The target was dihydrofolate reductase from Hyphomicrobiales, the enzyme that reduces dihydrofolate to tetrahydrofolate; the sequence used may be one domain of it.

Target sequence: MLISLIVAHSANRAIGINGQLPWHIPDDLKYFKAITTGKPIIMGRKTFESIGKPLPERLNIVITTNVDLTIENCLVVNNLETAILEAQNFYKTKGTEQKEIFIIGGAQIFKQSMEFVNRIYITEIHAEYAGDVFFEELRSDDWVEVSRDIHNSENDIIPFSFVLYEKK

The site combined a helix carrying P26, L29, K30, F32 and K33, a short helical stretch at E49, S50 and I51, and two loops, Q20 to H24 and G52 to R58. It offered greasy surface at L29, I51 and L55, an aromatic ring at H24, and positive charge at K30, K33, K53 and R58.

The binder was a 71-residue helical minibinder, and its starting sequence was the first baseline.

Starting binder: SARELREIFEGMSPRELRRLLRALERMEARGEEVARSPAFQELFRVLMFFFYEYVPDGEIEELEEEEEREQ

Modelled complex:
Amino acid sequence: MLISLIVAHSANRAIGINGQLPWHIPDDLKYFKAITTGKPIIMGRKTFESIGKPLPERLNIVITTNVDLTIENCLVVNNLETAILEAQNFYKTKGTEQKEIFIIGGAQIFKQSMEFVNRIYITEIHAEYAGDVFFEELRSDDWVEVSRDIHNSENDIIPFSFVLYEKK
Amino acid sequence: SARELREIFEGMSPRELRRLLRALERMEARGEEVARSPAFQELFRVLMFFFYEYVPDGEIEELEEEEEREQ
Repeated sequence: MLISLIVAHSANRAIGINGQLPWHIPDDLKYFKAITTGKPIIMGRKTFESIGKPLPERLNIVITTNVDLTIENCLVVNNLETAILEAQNFYKTKGTEQKEIFIIGGAQIFKQSMEFVNRIYITEIHAEYAGDVFFEELRSDDWVEVSRDIHNSENDIIPFSFVLYEKK
Repeated sequence: SARELREIFEGMSPRELRRLLRALERMEARGEEVARSPAFQELFRVLMFFFYEYVPDGEIEELEEEEEREQ
């Protein structure tokens, strides 16, 4: 079982401002969809509210302490450990070789999940943006960069890179 | 609101969504003053996310291929 985290952050490590992404990068949206489709995705309530509806072709798991909350076409749980357990249950009926689940945000869920995460997919946006929510720095003692795909296309206003980190 | 925008987009064809998205992209690329407004940025964000997440990949690829042939 791989427990993966996927996040996009700016050069100054911003991941959001006022509940929104500060940038518009189609290739990052395509990348996110390609990596997560067919797999469980785990998010906090505020992240779900920002997205607004369940993402298609993925098991949507939403973490909230509100015991009365139900969300059509989502699995609502009250803590991260239960979310991971439900994601594992998804794979019990599948005959897949690689079982991967994704933590997709927000900042509090990212922080809680770091002790469980084996792999981090980062989209590094090579510009600074004002933000009110940030992704913490990864300690090089704990994480190794295993790949980097640099995107400096001639017509892109915003350069970015897809980077993969694995737990040492 | 973002909810109201999503309801409007649900009533639009993939081709209509693509045309609108491309229009917003051109306005931003040209540095038009309206593109800096919060309303424009919300529209652009919600539309882009909606198009790439909720339009099937096959349809996105078809629209992108058509645009390439017209260049």

Binder helix 3 did most of the work. Its M48, F49 and Y52 covered the greasy surface, while acids on helices 1, 3 and 4 (E10, E53, D57, E64) paired with target K53, R58, K33 and K30. Every structure and every ranking here was computed by a prediction model; none was tested by experiment.

The first candidate carried Y52G/Y54D/E64K. It ranked far worse, and the baseline stayed. In the baseline, binder Y52 packed on target P26, L29 and K30, Y54 packed on K53, L55 and P56, and E64 formed a salt bridge with K30. The model could not place the mutated binder reliably, so no new contacts could be read. Losing two aromatic rings and setting a lysine near target K30 probably all hurt, but their shares could not be separated.

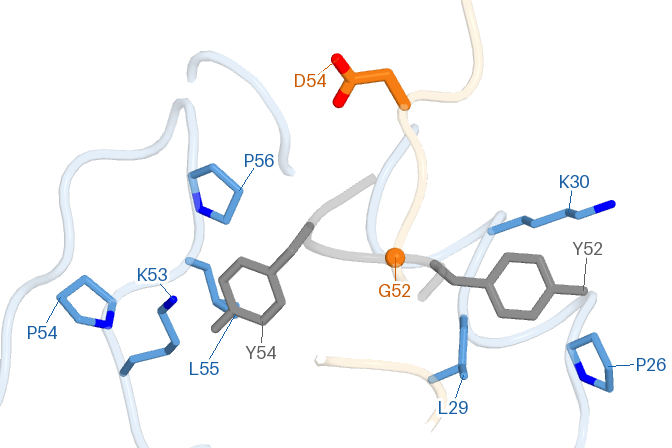
Y52G and Y54D laid onto the earlier pose, with target P26, L29, K30, K53, P54, L55 and P56; old side chains are gray, new ones orange and target residues blue. Each close-up shows one of several predicted models, with close polar atoms joined by dashes; the text counts only contacts that most of the models share.

Next came M48H alone, mid-helix 3. It was predicted to bind far worse, and was dropped. Binder M48 had packed on target H24, P26 and L29; H48 touched all three and I25 as well. Elsewhere, only the packing of E53 on K33 went missing. These contacts did not account for so large a drop.

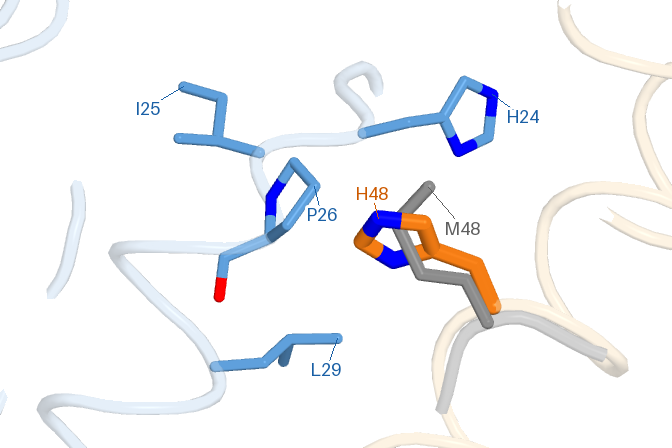
M48H beside target H24, I25, P26 and L29.

Y52F removed a single hydroxyl from binder helix 3. The candidate ranked worse, so Y52 was kept. F52 still packed on target P26, L29 and K30, and its backbone still hydrogen-bonded to K33. With the listed contacts unchanged, the hydroxyl itself seemed to matter, though the model did not show how.

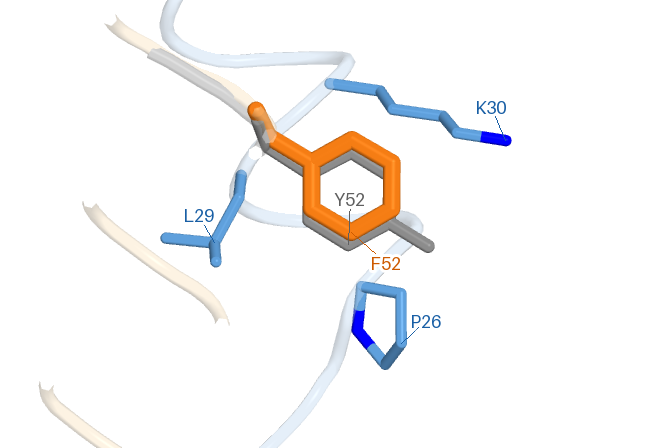
Y52F beside target P26, L29 and K30.

Q41F/F49M/E53I changed three helix 3 positions together. This candidate ranked worse, and the baseline held. F41 gave up a hydrogen bond to target H24 but packed on P22, W23 and H24. M49 kept I51 and lost L29 and L55. I53 lost the salt bridge with R58, which an uncharged side chain cannot make; that may have contributed, but the group left the blame open.

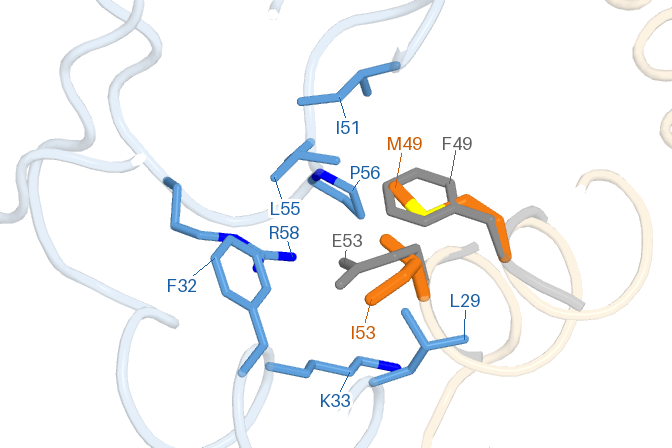
F49M and E53I beside target L29, F32, K33, I51, L55, P56 and R58.

A29S sat on binder helix 2. It was predicted to be neutral and was not carried forward. Neither the alanine nor the serine held a steady contact with the target, which fits the lack of effect.

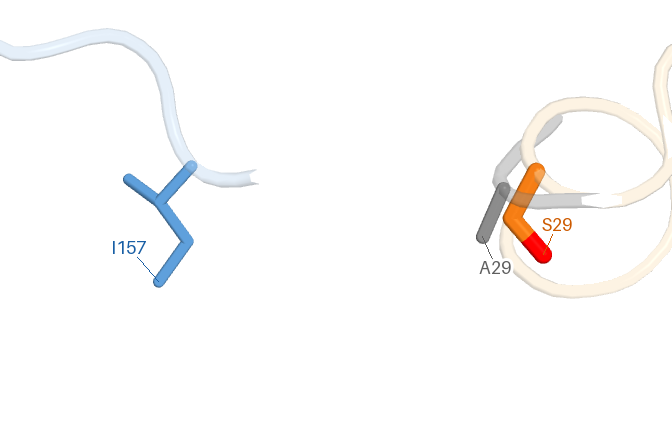
A29S, with target I157 drawn.

Y52R returned to the helix 3 tyrosine. It ranked worse, and the baseline was unchanged. R52 still packed on target L29 and K30 and added K33, but lost P26. The backbone bond from V55 to K33 and the salt bridge from E64 to K30 also disappeared. A positive side chain between two target lysines was probably unwelcome.

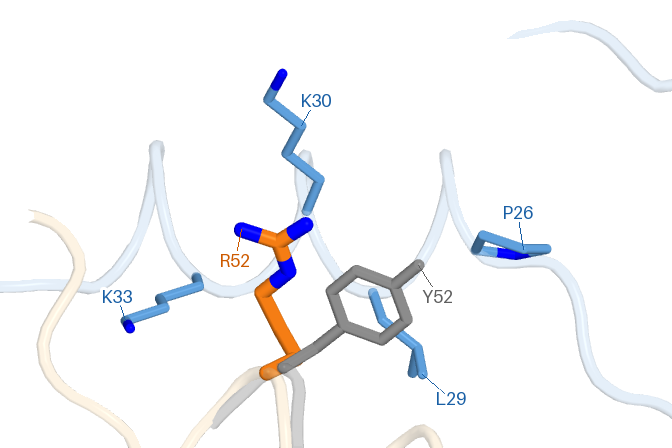
Y52R beside target P26, L29, K30 and K33.

F44Y/R45Y/E53D was another helix 3 group. It ranked about level with the baseline, which stayed in place. Y44 still packed on target H24, while Y45 left H24 for L21 and S50 and kept Q20. D53 kept the salt bridge with R58 but lost its packing on F32, K33 and L55. Y54 let go of K53, while A2, R6 and F49 picked up new packing. Gains and losses may simply have offset each other.

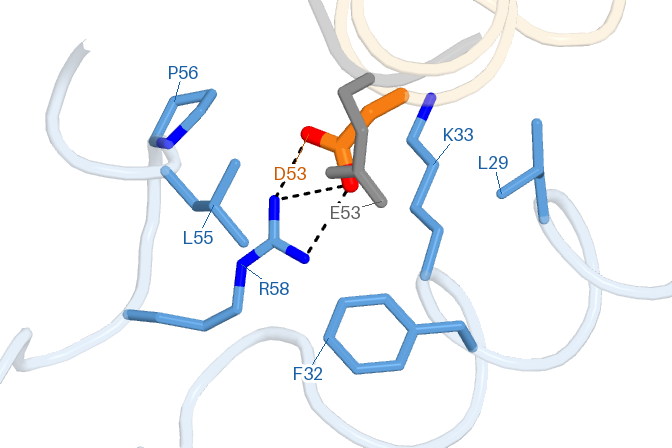
E53D beside target L29, F32, K33, L55, P56 and R58.

Q41H/M48I/F49V followed. The candidate was predicted to bind far worse and was set aside. H41 made more of target H24 than Q41 had, and I48 held the same three residues as M48. V49, a smaller side chain than F49, kept L29 but lost I51 and L55. That lost packing was a plausible cost, yet no single mutation could be blamed.

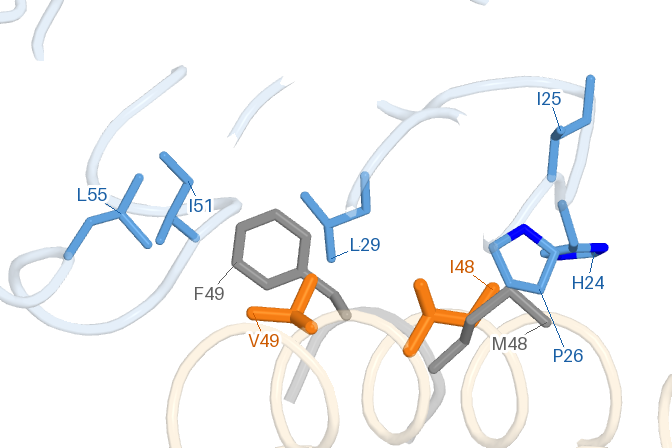
M48I and F49V beside target H24, I25, P26, L29, I51 and L55.

Y54F removed the hydroxyl near the end of binder helix 3. It was predicted to be neutral, and Y54 remained. The tyrosine's hydrogen bonds to the target backbone at K53 and P54 were lost, as was packing on L55; the ring still packed on K53 and P56. The aromatic ring seemed to count for more here than the hydroxyl.

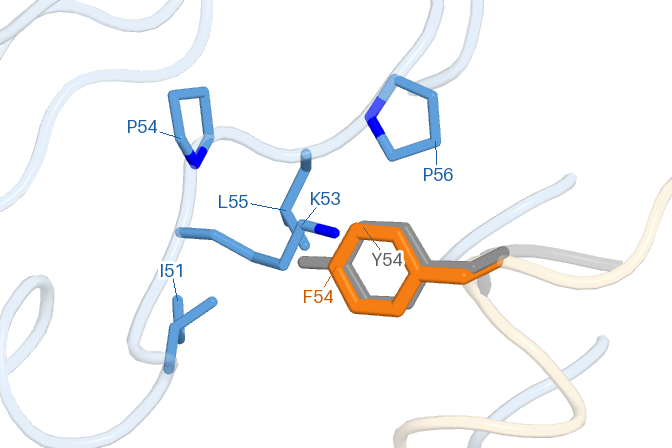
Y54F beside target I51, K53, P54, L55 and P56.

Q41N/M48Y/V55D joined two helix 3 mutations with one in the loop after it. The candidate ranked far worse, leaving the baseline alone. Q41 had bonded to target H24, M48 had packed on H24, P26 and L29, and the backbone of V55 had bonded to K33. No reliable placement came back, so the cause could not be assigned.

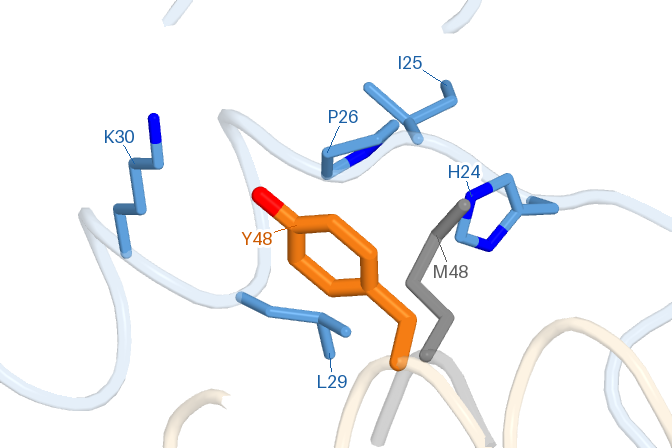
M48Y beside target H24, I25, P26, L29 and K30.

E53K reversed a charge on helix 3. It was predicted to be strongly deleterious, and E53 stayed. That glutamate had packed on target F32, K33 and L55 and formed a salt bridge with R58. The mutated complex had no dependable pose, but a lysine facing K33 and R58 would be expected to repel both.

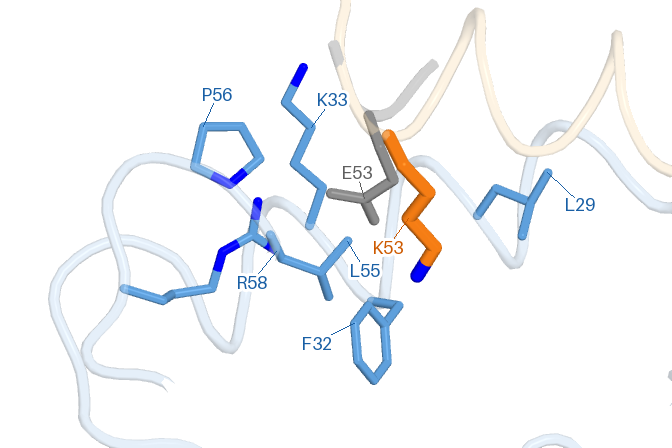
E53K beside target L29, F32, K33, L55, P56 and R58.

E28L/F44P/Y52W spanned helices 2 and 3. It ranked far worse and was not kept. Before, E28 had only grazed target H24, F44 had packed on it, and Y52 had covered P26, L29 and K30. The model again found no trustworthy arrangement. Proline tends to disrupt a helix, so F44P was a likely contributor, though not an isolated one.

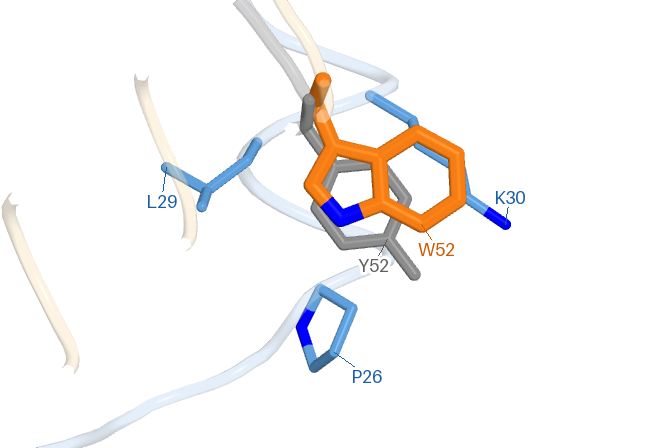
Y52W beside target P26, L29 and K30.

F49M was now tried by itself. It ranked about the same as the baseline, and F49 was retained. M49 kept target I51 but lost L29 and L55; Y54 also lost K53, and V55 its bond to K33. In return, A2 packed on S50 and R6 reached K53. Another greasy side chain appeared tolerable here, which suggested that the earlier F49M group owed its drop to its other mutations or to the combination.

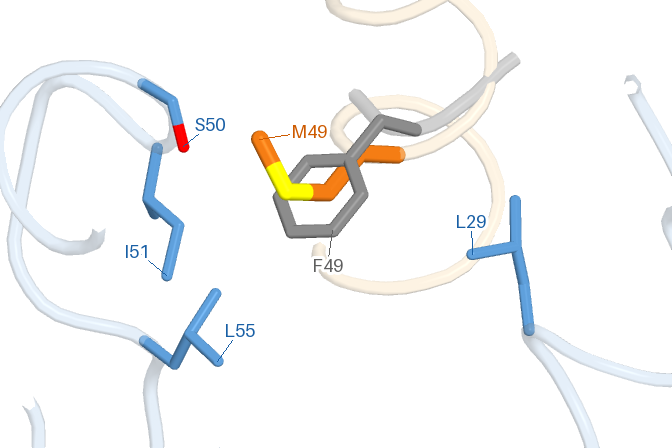
F49M beside target L29, S50, I51 and L55.

E53Q changed the acid to its neutral counterpart. This candidate ranked better and became the new baseline. Q53 replaced the salt bridge to target R58 with a hydrogen bond, added one to the backbone of L29, and still packed on L55. Keeping a polar link to R58 while gaining another bond probably helped.

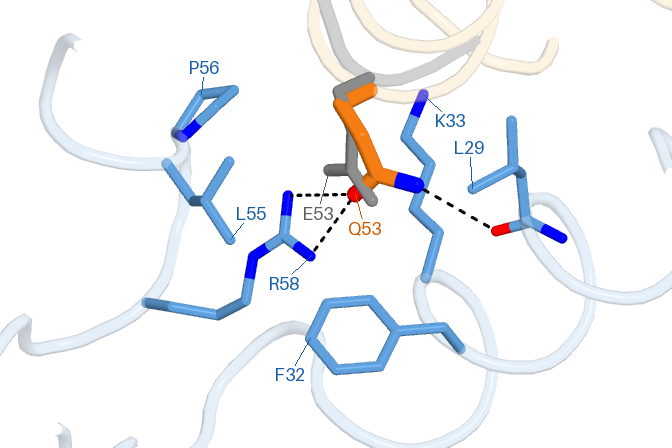
E53Q beside target L29, F32, K33, L55, P56 and R58.

E10V/R45Y/I60F, built on Q53, touched helices 1, 3 and 4. It was predicted to bind far worse, and the Q53 baseline stood. V10 lost the salt bridge with target K53, as an uncharged side chain must. Y45 packed on Q20 and L21 but left H24, and F60 packed on K30. The backbone bond from Y52 to K33 was lost too. The missing charge pair was one likely cost among several.

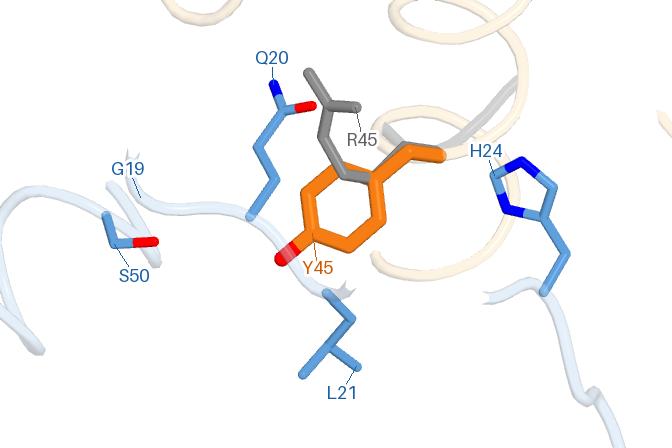
R45Y beside target G19, Q20, L21, H24 and S50.

G11E/M48G/I60V again touched helices 1, 3 and 4. The candidate ranked better and replaced the baseline. Binder E11 and V60 had no steady target contact, and G48 only brushed H24 and L29, where M48 had packed. Q41 lost its bond to H24, but on helix 2 L21 now packed on that histidine and E25 both packed on it and hydrogen-bonded to it. These new contacts may have helped; which mutation deserved credit was unresolved.

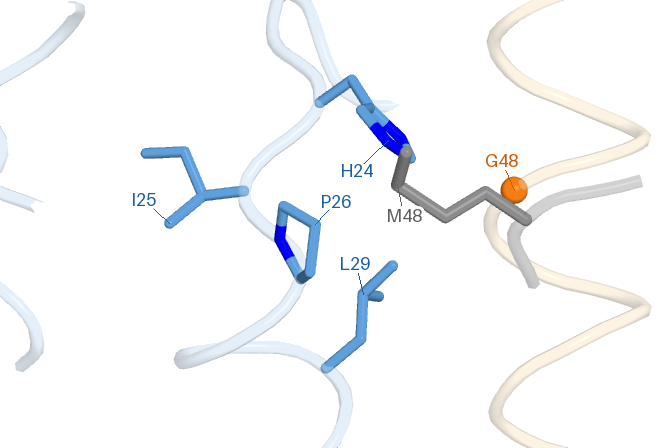
M48G beside target H24, I25, P26 and L29.

L21N/Y52K/Q53W was made on that improved baseline. It ranked far worse and was rejected. L21 had packed on target H24, Y52 on P26, L29 and K30, and Q53 had bonded to R58 and the backbone of L29. No pose could be trusted afterwards. K52 would have put positive charge near K30 and K33, a probable but unisolated penalty.

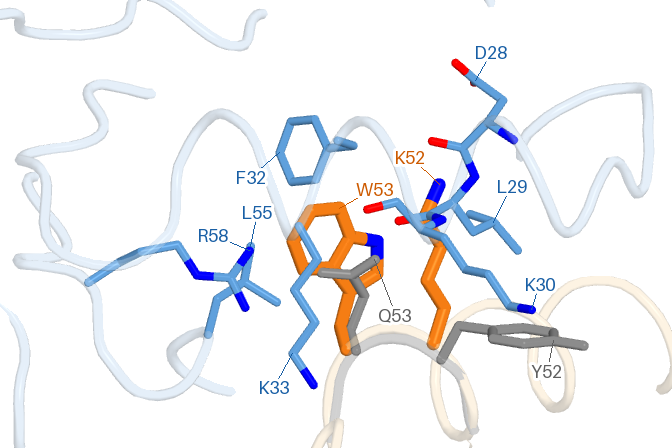
Y52K and Q53W laid onto the earlier pose, with target D28, L29, K30, F32, K33, L55 and R58.

E10D/F44L/D57T came last. It was predicted to be neutral, so the baseline was kept. D10 preserved the salt bridge with target K53, and L44 still packed on H24. T57 lost the salt bridge with K33, L21 left H24, and R45 lost a bond to the backbone of W23. The kept charge pair and greasy contact may have cushioned those losses.

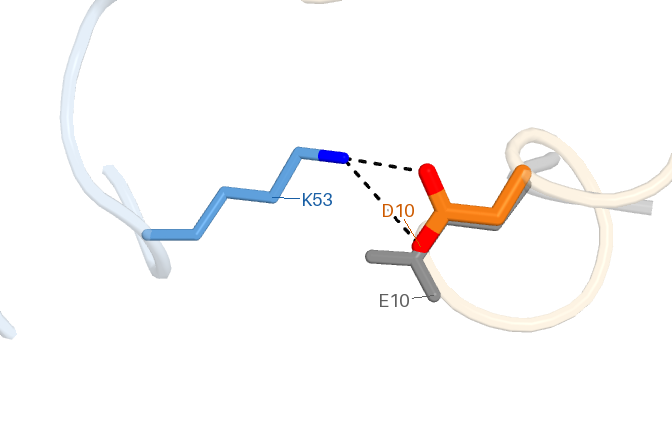
E10D beside target K53.

The best design was therefore the baseline carrying G11E, M48G, E53Q and I60V, predicted to bind far better than the start.

Best binder: SARELREIFEEMSPRELRRLLRALERMEARGEEVARSPAFQELFRVLGFFFYQYVPDGEVEELEEEEEREQ

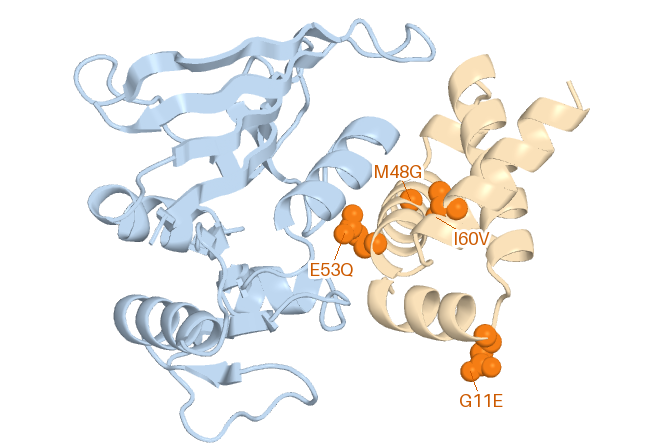
The whole complex, with the target pale blue, the binder pale orange and the side chains that differ from the start as orange spheres.

For this target, the predictions favored a binder whose third helix carries the interface. Position 52 wanted tyrosine, over target P26, L29 and K30: phenylalanine and arginine each ranked worse alone, and glycine, tryptophan and lysine appeared only in groups that fell far. Position 53, near K33 and R58, favored neutral, polar glutamine over glutamate, and lysine was to be avoided. Position 49 wanted a greasy side chain against I51, with phenylalanine and methionine about equal. Position 54 wanted an aromatic ring on K53 and P56, with or without the hydroxyl.

Other lessons were less certain. Glycine at 48 arrived in a group that ranked better, whereas histidine alone ranked far worse, and the contacts did not explain why. Position 44 accepted phenylalanine, tyrosine or leucine against H24, the last two within neutral groups; proline there looked risky. An acid at position 10 suited K53, and either length seemed to serve. Acids at 57 and 64 matched K33 and K30, although losing the one at 57 was tolerated within a neutral group. Above all, the predictions advised against adding positive charge beside K30, K33 and R58.